# Reviewing an antibody Fv against thioredoxin

A tryptophan just ahead of the catalytic cysteines is the most distinctive residue of this site on Actinomycetaceae thioredoxin. The site also takes in acidic loops and helices bearing alanine, leucine and phenylalanine. Nothing here is measured: structures and outcomes alike are computed predictions.

Target sequence: MATLEITTENLQDTIEKNDIVFLDFWADWCPPCRAFGPVFEAASREHPEMVFGKVDTESQPALAAAFKITSIPTLVAFRGGKQVFAQPGALNAQGLGRVIAEVAQ

Starting Fv: VH: EVQLVESGGGLVQPGGSLKLSCAASGFTFSRYAVHWVRQASGKGLEWVGRIDNKYKGGATAYAASMRGRLTISRDDSKNTAFLQMNSLKSDDTAMYYCVINKKVAFDQWGQGTLVTVSS VL: DIVMTQSPLSLSVTPGEPASISCRSSQSLLLVLGFSLLEWYLQKPGQSPQPLIYLQSNRFSGVPDRFSGSGSGTDFTLKIIRVEAEDAGTYYCMQSLQQPATFGQGTRLEIK

Modelled complex:
Amino acid sequence: MATLEITTENLQDTIEKNDIVFLDFWADWCPPCRAFGPVFEAASREHPEMVFGKVDTESQPALAAAFKITSIPTLVAFRGGKQVFAQPGALNAQGLGRVIAEVAQ
Amino acid sequence: EVQLVESGGGLVQPGGSLKLSCAASGFTFSRYAVHWVRQASGKGLEWVGRIDNKYKGGATAYAASMRGRLTISRDDSKNTAFLQMNSLKSDDTAMYYCVINKKVAFDQWGQGTLVTVSS
Amino acid sequence: DIVMTQSPLSLSVTPGEPASISCRSSQSLLLVLGFSLLEWYLQKPGQSPQPLIYLQSNRFSGVPDRFSGSGSGTDFTLKIIRVEAEDAGTYYCMQSLQQPATFGQGTRLEIK
Repeated sequence: MATLEITTENLQDTIEKNDIVFLDFWADWCPPCRAFGPVFEAASREHPEMVFGKVDTESQPALAAAFKITSIPTLVAFRGGKQVFAQPGALNAQGLGRVIAEVAQ
Repeated sequence: EVQLVESGGGLVQPGGSLKLSCAASGFTFSRYAVHWVRQASGKGLEWVGRIDNKYKGGATAYAASMRGRLTISRDDSKNTAFLQMNSLKSDDTAMYYCVINKKVAFDQWGQGTLVTVSS
Repeated sequence: DIVMTQSPLSLSVTPGEPASISCRSSQSLLLVLGFSLLEWYLQKPGQSPQPLIYLQSNRFSGVPDRFSGSGSGTDFTLKIIRVEAEDAGTYYCMQSLQQPATFGQGTRLEIK
């Protein structure tokens, strides 16, 4: 499935109704975010059983504050409704694949 | 220093028009949405609308009570946002603030510019 | 629209005494991770509003620790443990969980 836009209105349902959810905190003005975006989107198509959500920190400052996001991009993962991963920095496809495998085990 | 300075307020007759400006400095203006909030004399605060940053194509949103009478725009090359008000009514008399949400809350407010709609 | 209701709308407090302001929302403001998206602002006489509290209980930078926010869901409280003369003004709660953002009616705090 393609990536999902995450807002204050749908985040709670998303993490409650899906076993594994990844969140990419990003902004348009952020060059590393633009480099990571295609990697994240490709992973979403490879893992249709998981949710890949994008959180635009410019339109969702409350979510950025709640997750204490201090740099972007930041990748966050939920499993079973609980946060199990958070790491700042862009990943390449191999690095993201390792994180996905770890969260899924 | 982050600054927001509103200007363009004044006295206008009912049915008239007025264009407010919000000049910004001290930060990268093009990254942020700009909100307008108003306050009638001796009354509470009311959100009137916003314009998103250029990366979202400058999409706008307006309070339902204001739809059709306001247009918010921005010129990022001049670090300025605008509020065009048309068909003004006496109950539009208020202090108008431009506001930015950089991190949390509405954390940067201008000093306001007064609009008075009176015969 | 989410309606925000404050009480009292006015109170008068002797310096050094506590003050408490209530805010109720017509819908839950609960966000993820146990936070509620409720903010408090102070507008001192003749000034623009300034932020005090975000995410229900976090003080904005530079806000004295005599201010505290509490509550969850639909019921919220701002407390000042020892009111000072500089605390005079009108206090507003606000939600931005759902567009349009909406404010409470304001609570005017006077110092005796």

Numbering is sequential along each chain. Initially, heavy-chain R31 and Y55 rest against that tryptophan, target W29, and heavy-chain K56 forms a salt bridge with target D56. The light chain lays hydrophobic side chains over target T8, L11 and the helix spanning P61 to F67. Each candidate is compared with the parent sequence, the best design at that point.

## Light-chain V32F

This mutant shows diminished predicted binding. Light-chain V32 nestles against target L11 and F67, whereas the phenylalanine variant cannot be placed reliably. The ring may be too bulky for that space.

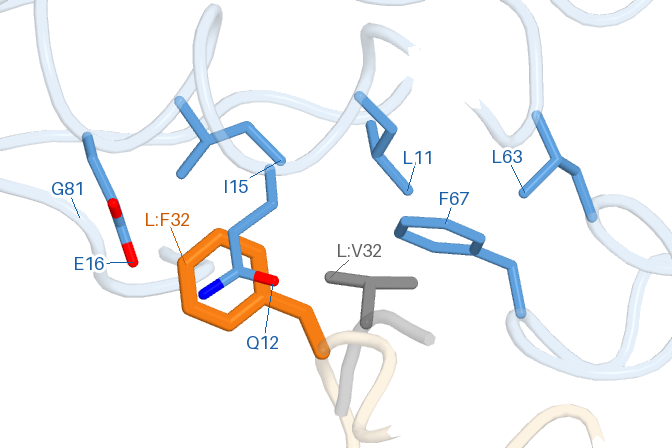
Light-chain V32F near target L11 and F67, with the old side chain gray, the new one orange and target residues blue. Dashes in these pictures mark polar contacts in a single prediction; only those that persist from model to model count as bonds in the text.

## Heavy-chain Y55L/light-chain L33D

As far as predicted binding goes, this pair is detrimental. In the parent sequence, heavy-chain Y55 covers target D28 and W29, and light-chain L33 meets target F67; the candidate has no dependable pose. Losing an aromatic ring or putting a charge against phenylalanine could each be responsible.

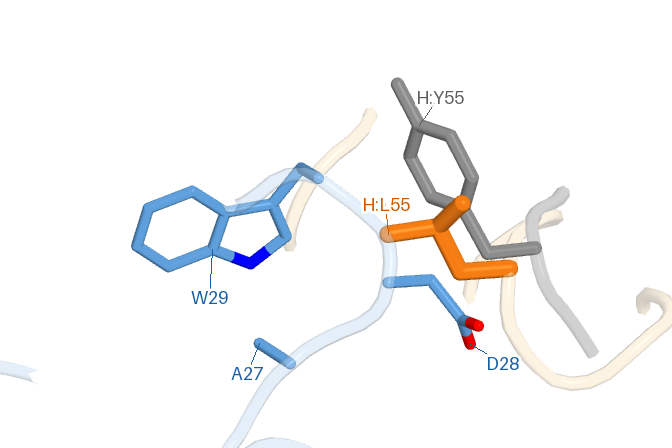
Heavy-chain Y55L, overlaid on the parent pose, near target D28 and W29.

## Light-chain V32I

This variant is predicted to preserve affinity. Isoleucine keeps valine's contacts with target L11 and F67, suggesting room for an extra carbon though not a ring. The parent sequence retains valine.

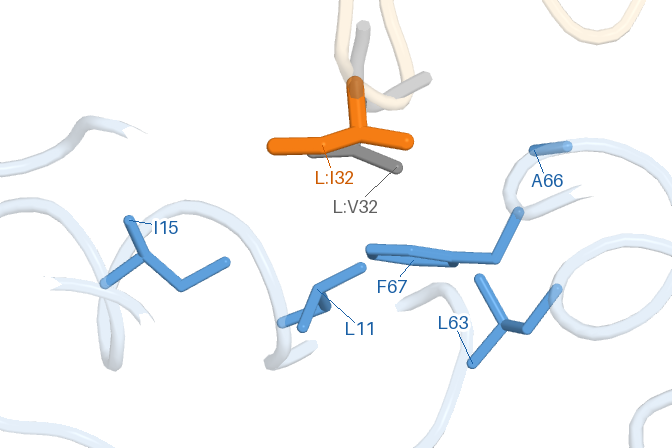
Light-chain V32I among target L11, I15 and F67.

## Light-chain L30N

One would expect this variant to bind more tightly than the parent sequence. Both side chains only graze target Q12. Elsewhere, heavy-chain K56 gains a salt bridge to target E5, and heavy-chain Y55 leaves target W29. A polar amide may suit this rim position, but the contacts do not clearly explain the gain. The mutation is carried forward.

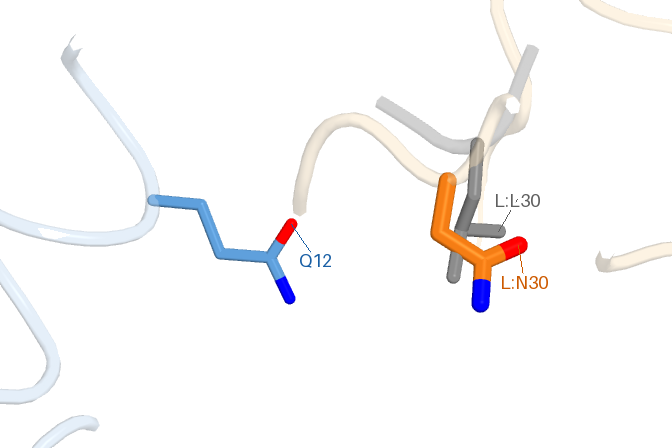
Light-chain L30N beside target Q12.

## Light-chain L55T

Modelled against the target, this variant shows a large loss in affinity. Light-chain L55 covers target A65 and A66, and with threonine no trustworthy pose emerges. Alanines protrude little, so a shorter, more polar partner probably covers them poorly.

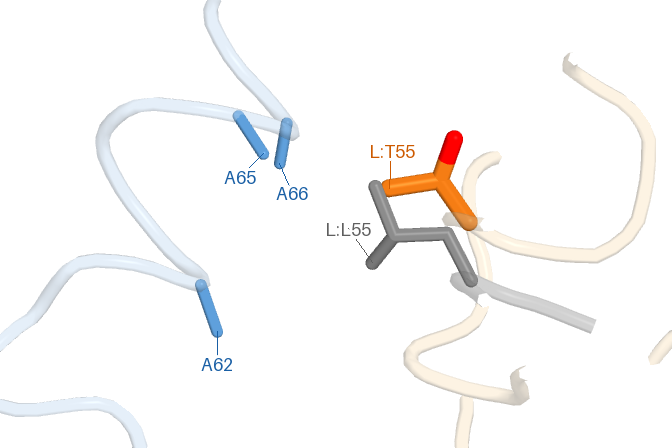
Light-chain L55T near target A62, A65 and A66.

## Heavy-chain K103F

The predicted grip on the target neither tightens nor loosens. Lysine skims target P61, and phenylalanine only skims P61 and A65, while heavy-chain K56 loses its packing against target D56. Added hydrophobicity seems to offer little without close contact, and lysine stays.

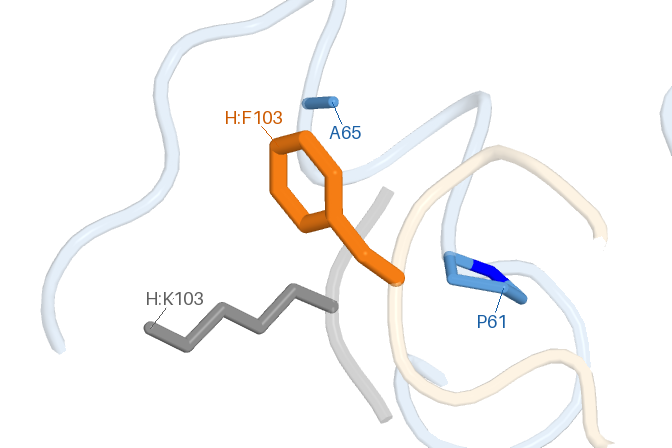
Heavy-chain K103F near target P61 and A65.

## Heavy-chain Y32F

In this mutant, predicted binding is preserved. Either ring makes only glancing contact with target E58, so the hydroxyl appears dispensable. The parent sequence is unchanged.

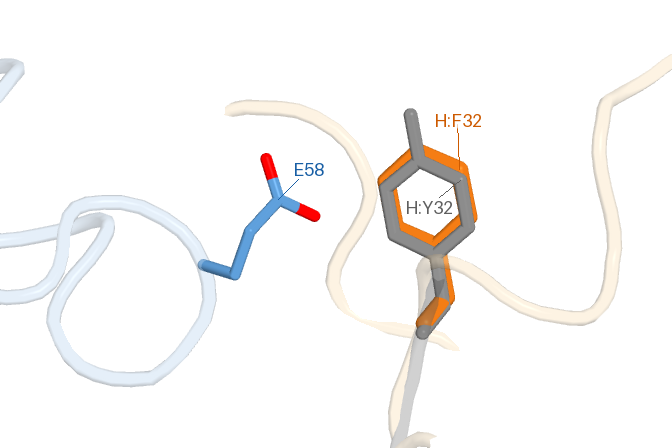
Heavy-chain Y32F beside target E58.

## Heavy-chain R31I/light-chain L37R

For predicted binding, this pair is severely detrimental. In the parent sequence, heavy-chain R31 lies against target W29, and light-chain L37 against target T8 and A62. The candidate yields no reliable pose. A long, charged arginine plausibly disrupts the light chain's packing, but neither mutation is tested alone.

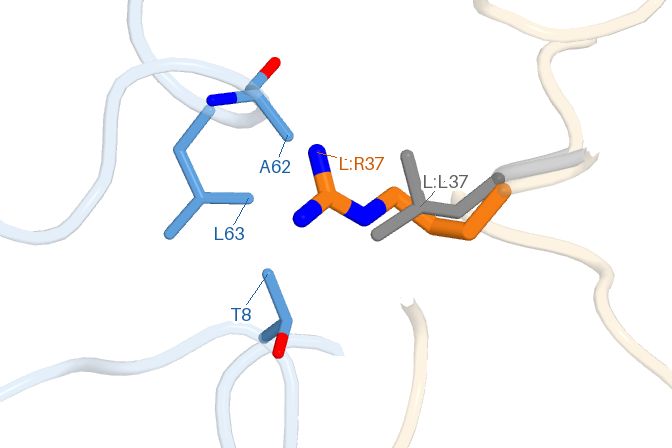
Light-chain L37R, overlaid on the parent pose, near target T8, A62 and L63.

## Heavy-chain A105P/light-chain F35L

This variant is predicted to enhance affinity. Heavy-chain A105 has no persistent target contact, whereas proline reaches target A62; light-chain L35 keeps phenylalanine's contact with target A66. Heavy-chain Y55 regains target W29, heavy-chain N101 gains packing against target P61, and heavy-chain K56 trades its bridge to target E5 for one to D28, losing its packing against D56.

Proline may add contact while stiffening CDR-H3, although the credit cannot be assigned to either mutation. Both are carried forward.

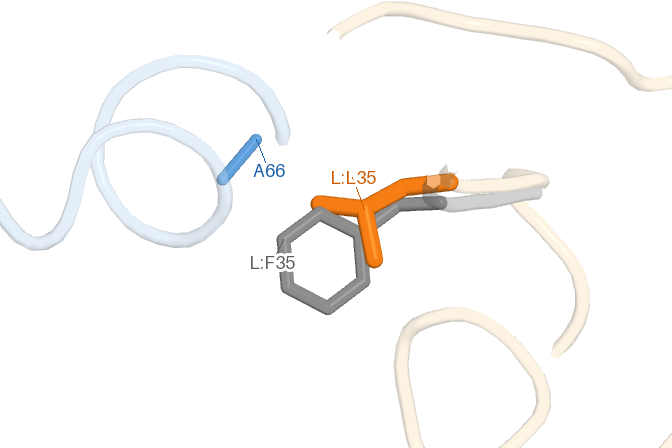
Light-chain F35L beside target A66.

## Heavy-chain R31Y

One would expect this variant to bind more weakly than the parent sequence. Tyrosine rests on target W29 as arginine does, so the local contact does not explain the loss. Farther away, light-chain L37 leaves target T8 and light-chain Q99 loses a backbone hydrogen bond to target E9, possibly reflecting a shifted pose.

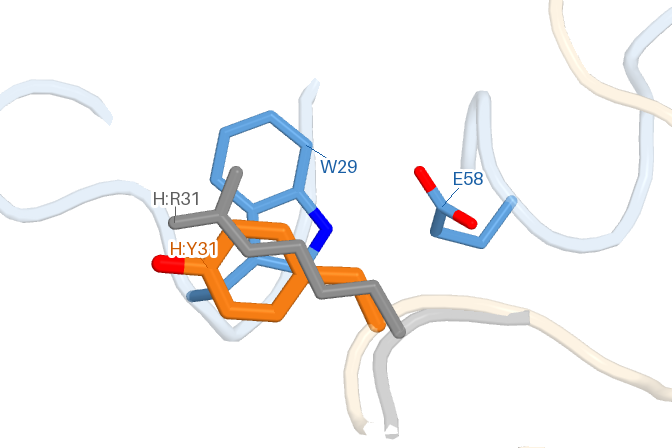
Heavy-chain R31Y near target W29 and E58.

## Heavy-chain Y55H

Modelled against the target, this variant shows essentially no change in affinity. Histidine keeps tyrosine's contact with target D28 but gives up W29. Heavy-chain K56 swaps its bridges to target D28 and D56 for one to E5, and light-chain V32 gains target F78. These changes may offset one another; tyrosine stays.

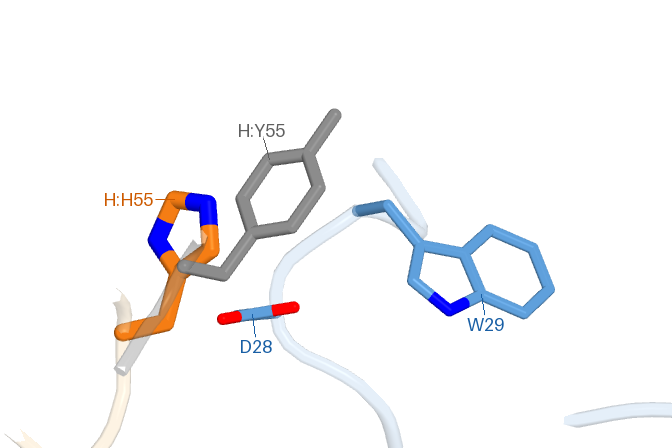
Heavy-chain Y55H beside target D28 and W29.

## Heavy-chain Y32H

The predicted grip on the target tightens. Histidine, like tyrosine, merely brushes target E58, and light-chain Q99 loses its backbone hydrogen bond to target E9. A smaller polar ring might suit the acidic neighbor, but the contacts leave the gain unexplained. The mutation joins the parent sequence.

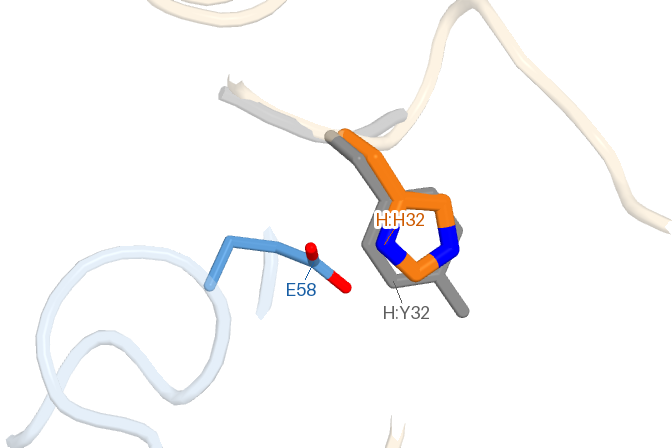
Heavy-chain Y32H beside target E58.

## Light-chain L97F

This mutant shows enhanced predicted binding. Phenylalanine keeps leucine's packing and backbone hydrogen bond with target T8 and extends onto E9. Light-chain Q98 gains a hydrogen bond to target E9, and heavy-chain V104 settles against target A65. The broader ring probably covers this loop better, and it is carried forward.

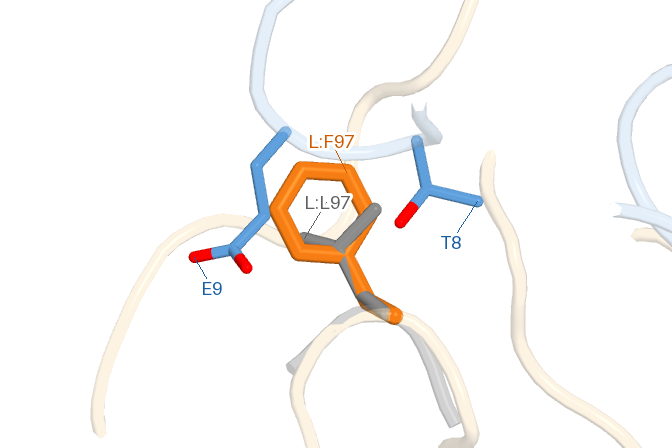
Light-chain L97F beside target T8 and E9.

## Heavy-chain N53S

As far as predicted binding goes, this mutation is neutral. Asparagine hardly touches target W29 and E58, while serine hydrogen-bonds to E58, including through backbone. Heavy-chain K56 also meets target E58, but acidic heavy-chain D52 now lies close to it, and repulsion may cancel the benefit. Asparagine stays.

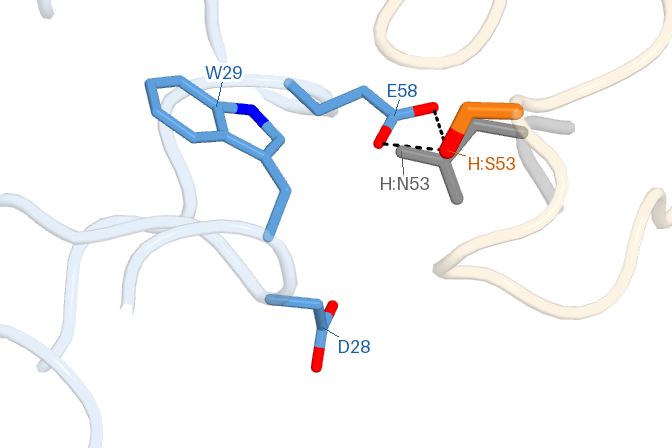
Heavy-chain N53S near target D28, W29 and E58.

## Heavy-chain P105Y/light-chain F97H

This variant is predicted to lower affinity sharply. Heavy-chain P105 fits against target P61 and A62, whereas tyrosine only grazes P61. Light-chain H97 scarcely reaches target T8 and E9, losing phenylalanine's packing and backbone hydrogen bond. The bond from light-chain Q98 to target E9 also goes, as does packing against target A65 and F78. New contacts with target Q12 and T8 apparently cannot compensate, and either mutation could be to blame.

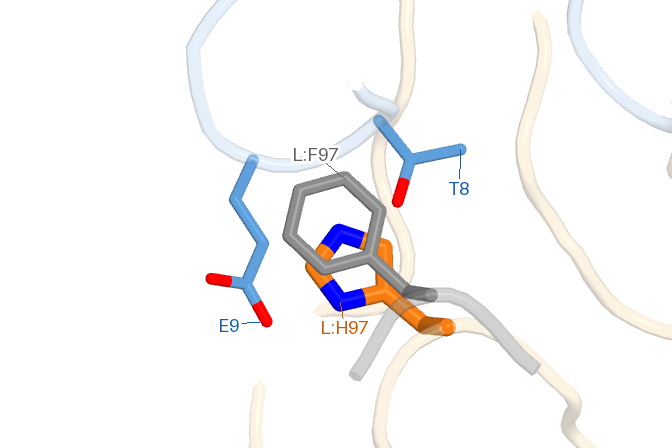
Light-chain F97H beside target T8 and E9.

## Heavy-chain P105M

One would expect this variant to bind far more weakly than the parent sequence. Methionine loses proline's packing against target P61 and A62 and finds no lasting replacement. This single mutation supports a role for proline's compact, rigid ring.

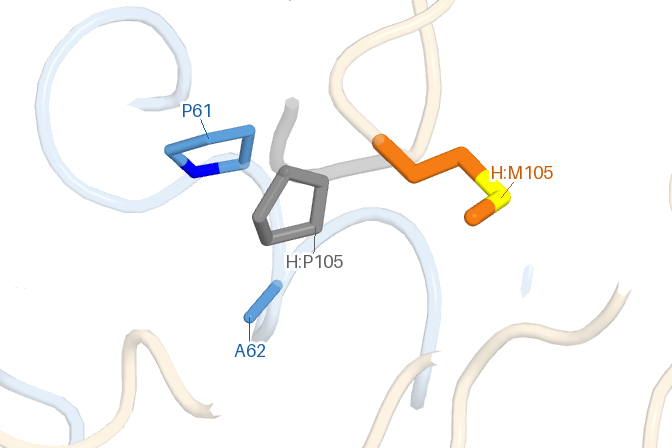
Heavy-chain P105M near target P61 and A62.

## Heavy-chain R31Y on the updated parent sequence

Modelled against the target, this variant shows no appreciable change in affinity. Tyrosine again replaces arginine against target W29, and heavy-chain N53 gains a hydrogen bond to target D28. With heavy-chain H32 and light-chain F97 present, the earlier penalty is absent, suggesting that it depends on context. Arginine stays.

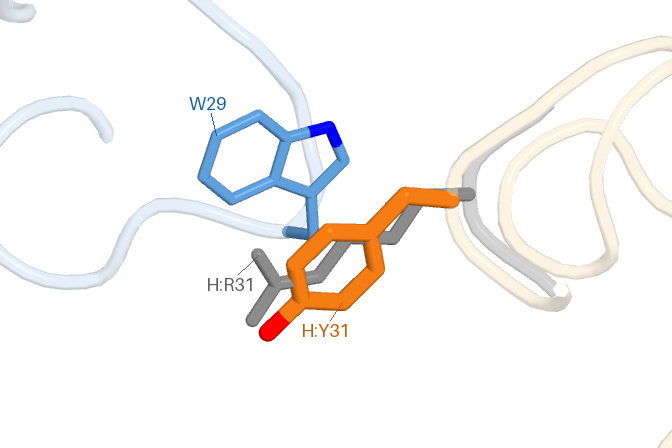
Heavy-chain R31Y beside target W29.

## Heavy-chain Y32H/A105P with light-chain L30N/F35L/L97F

This combination is the best design overall, with a confidently modelled interface and far better predicted binding than the start.

Final Fv: VH: EVQLVESGGGLVQPGGSLKLSCAASGFTFSRHAVHWVRQASGKGLEWVGRIDNKYKGGATAYAASMRGRLTISRDDSKNTAFLQMNSLKSDDTAMYYCVINKKVPFDQWGQGTLVTVSS VL: DIVMTQSPLSLSVTPGEPASISCRSSQSLNLVLGLSLLEWYLQKPGQSPQPLIYLQSNRFSGVPDRFSGSGSGTDFTLKIIRVEAEDAGTYYCMQSFQQPATFGQGTRLEIK

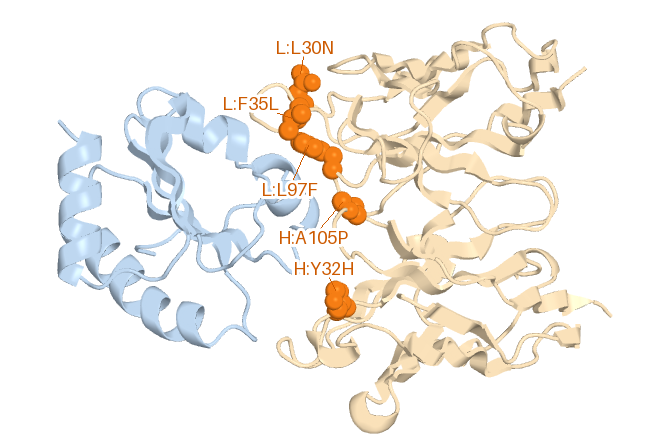
The whole final complex, with the target pale blue, the binder pale orange and side chains that differ from the start as orange spheres.

## What this target wants

The predictions favor closely fitted nonpolar side chains over the target's helices: heavy-chain P105 against target P61 and A62, light-chain L55 across target A65 and A66, and valine or isoleucine at light-chain 32 against target L11 and F67. Light-chain L31, L33, L35 and L37 complete that surface. At target T8 and E9, they favor light-chain F97, supported by hydrogen bonding from light-chain Q98.

At the rim, polar light-chain N30 and heavy-chain H32 are preferred, for uncertain reasons. Heavy-chain R31, Y55 and K56 cover target W29 and nearby aspartates, though these contacts appear more negotiable.

The predictions argue against phenylalanine at light-chain 32, threonine at light-chain 55 and methionine at heavy-chain 105. Charges at light-chain 33 or 37, tyrosine at heavy-chain 105 and histidine at light-chain 97 also look risky, though that evidence comes only from paired mutations.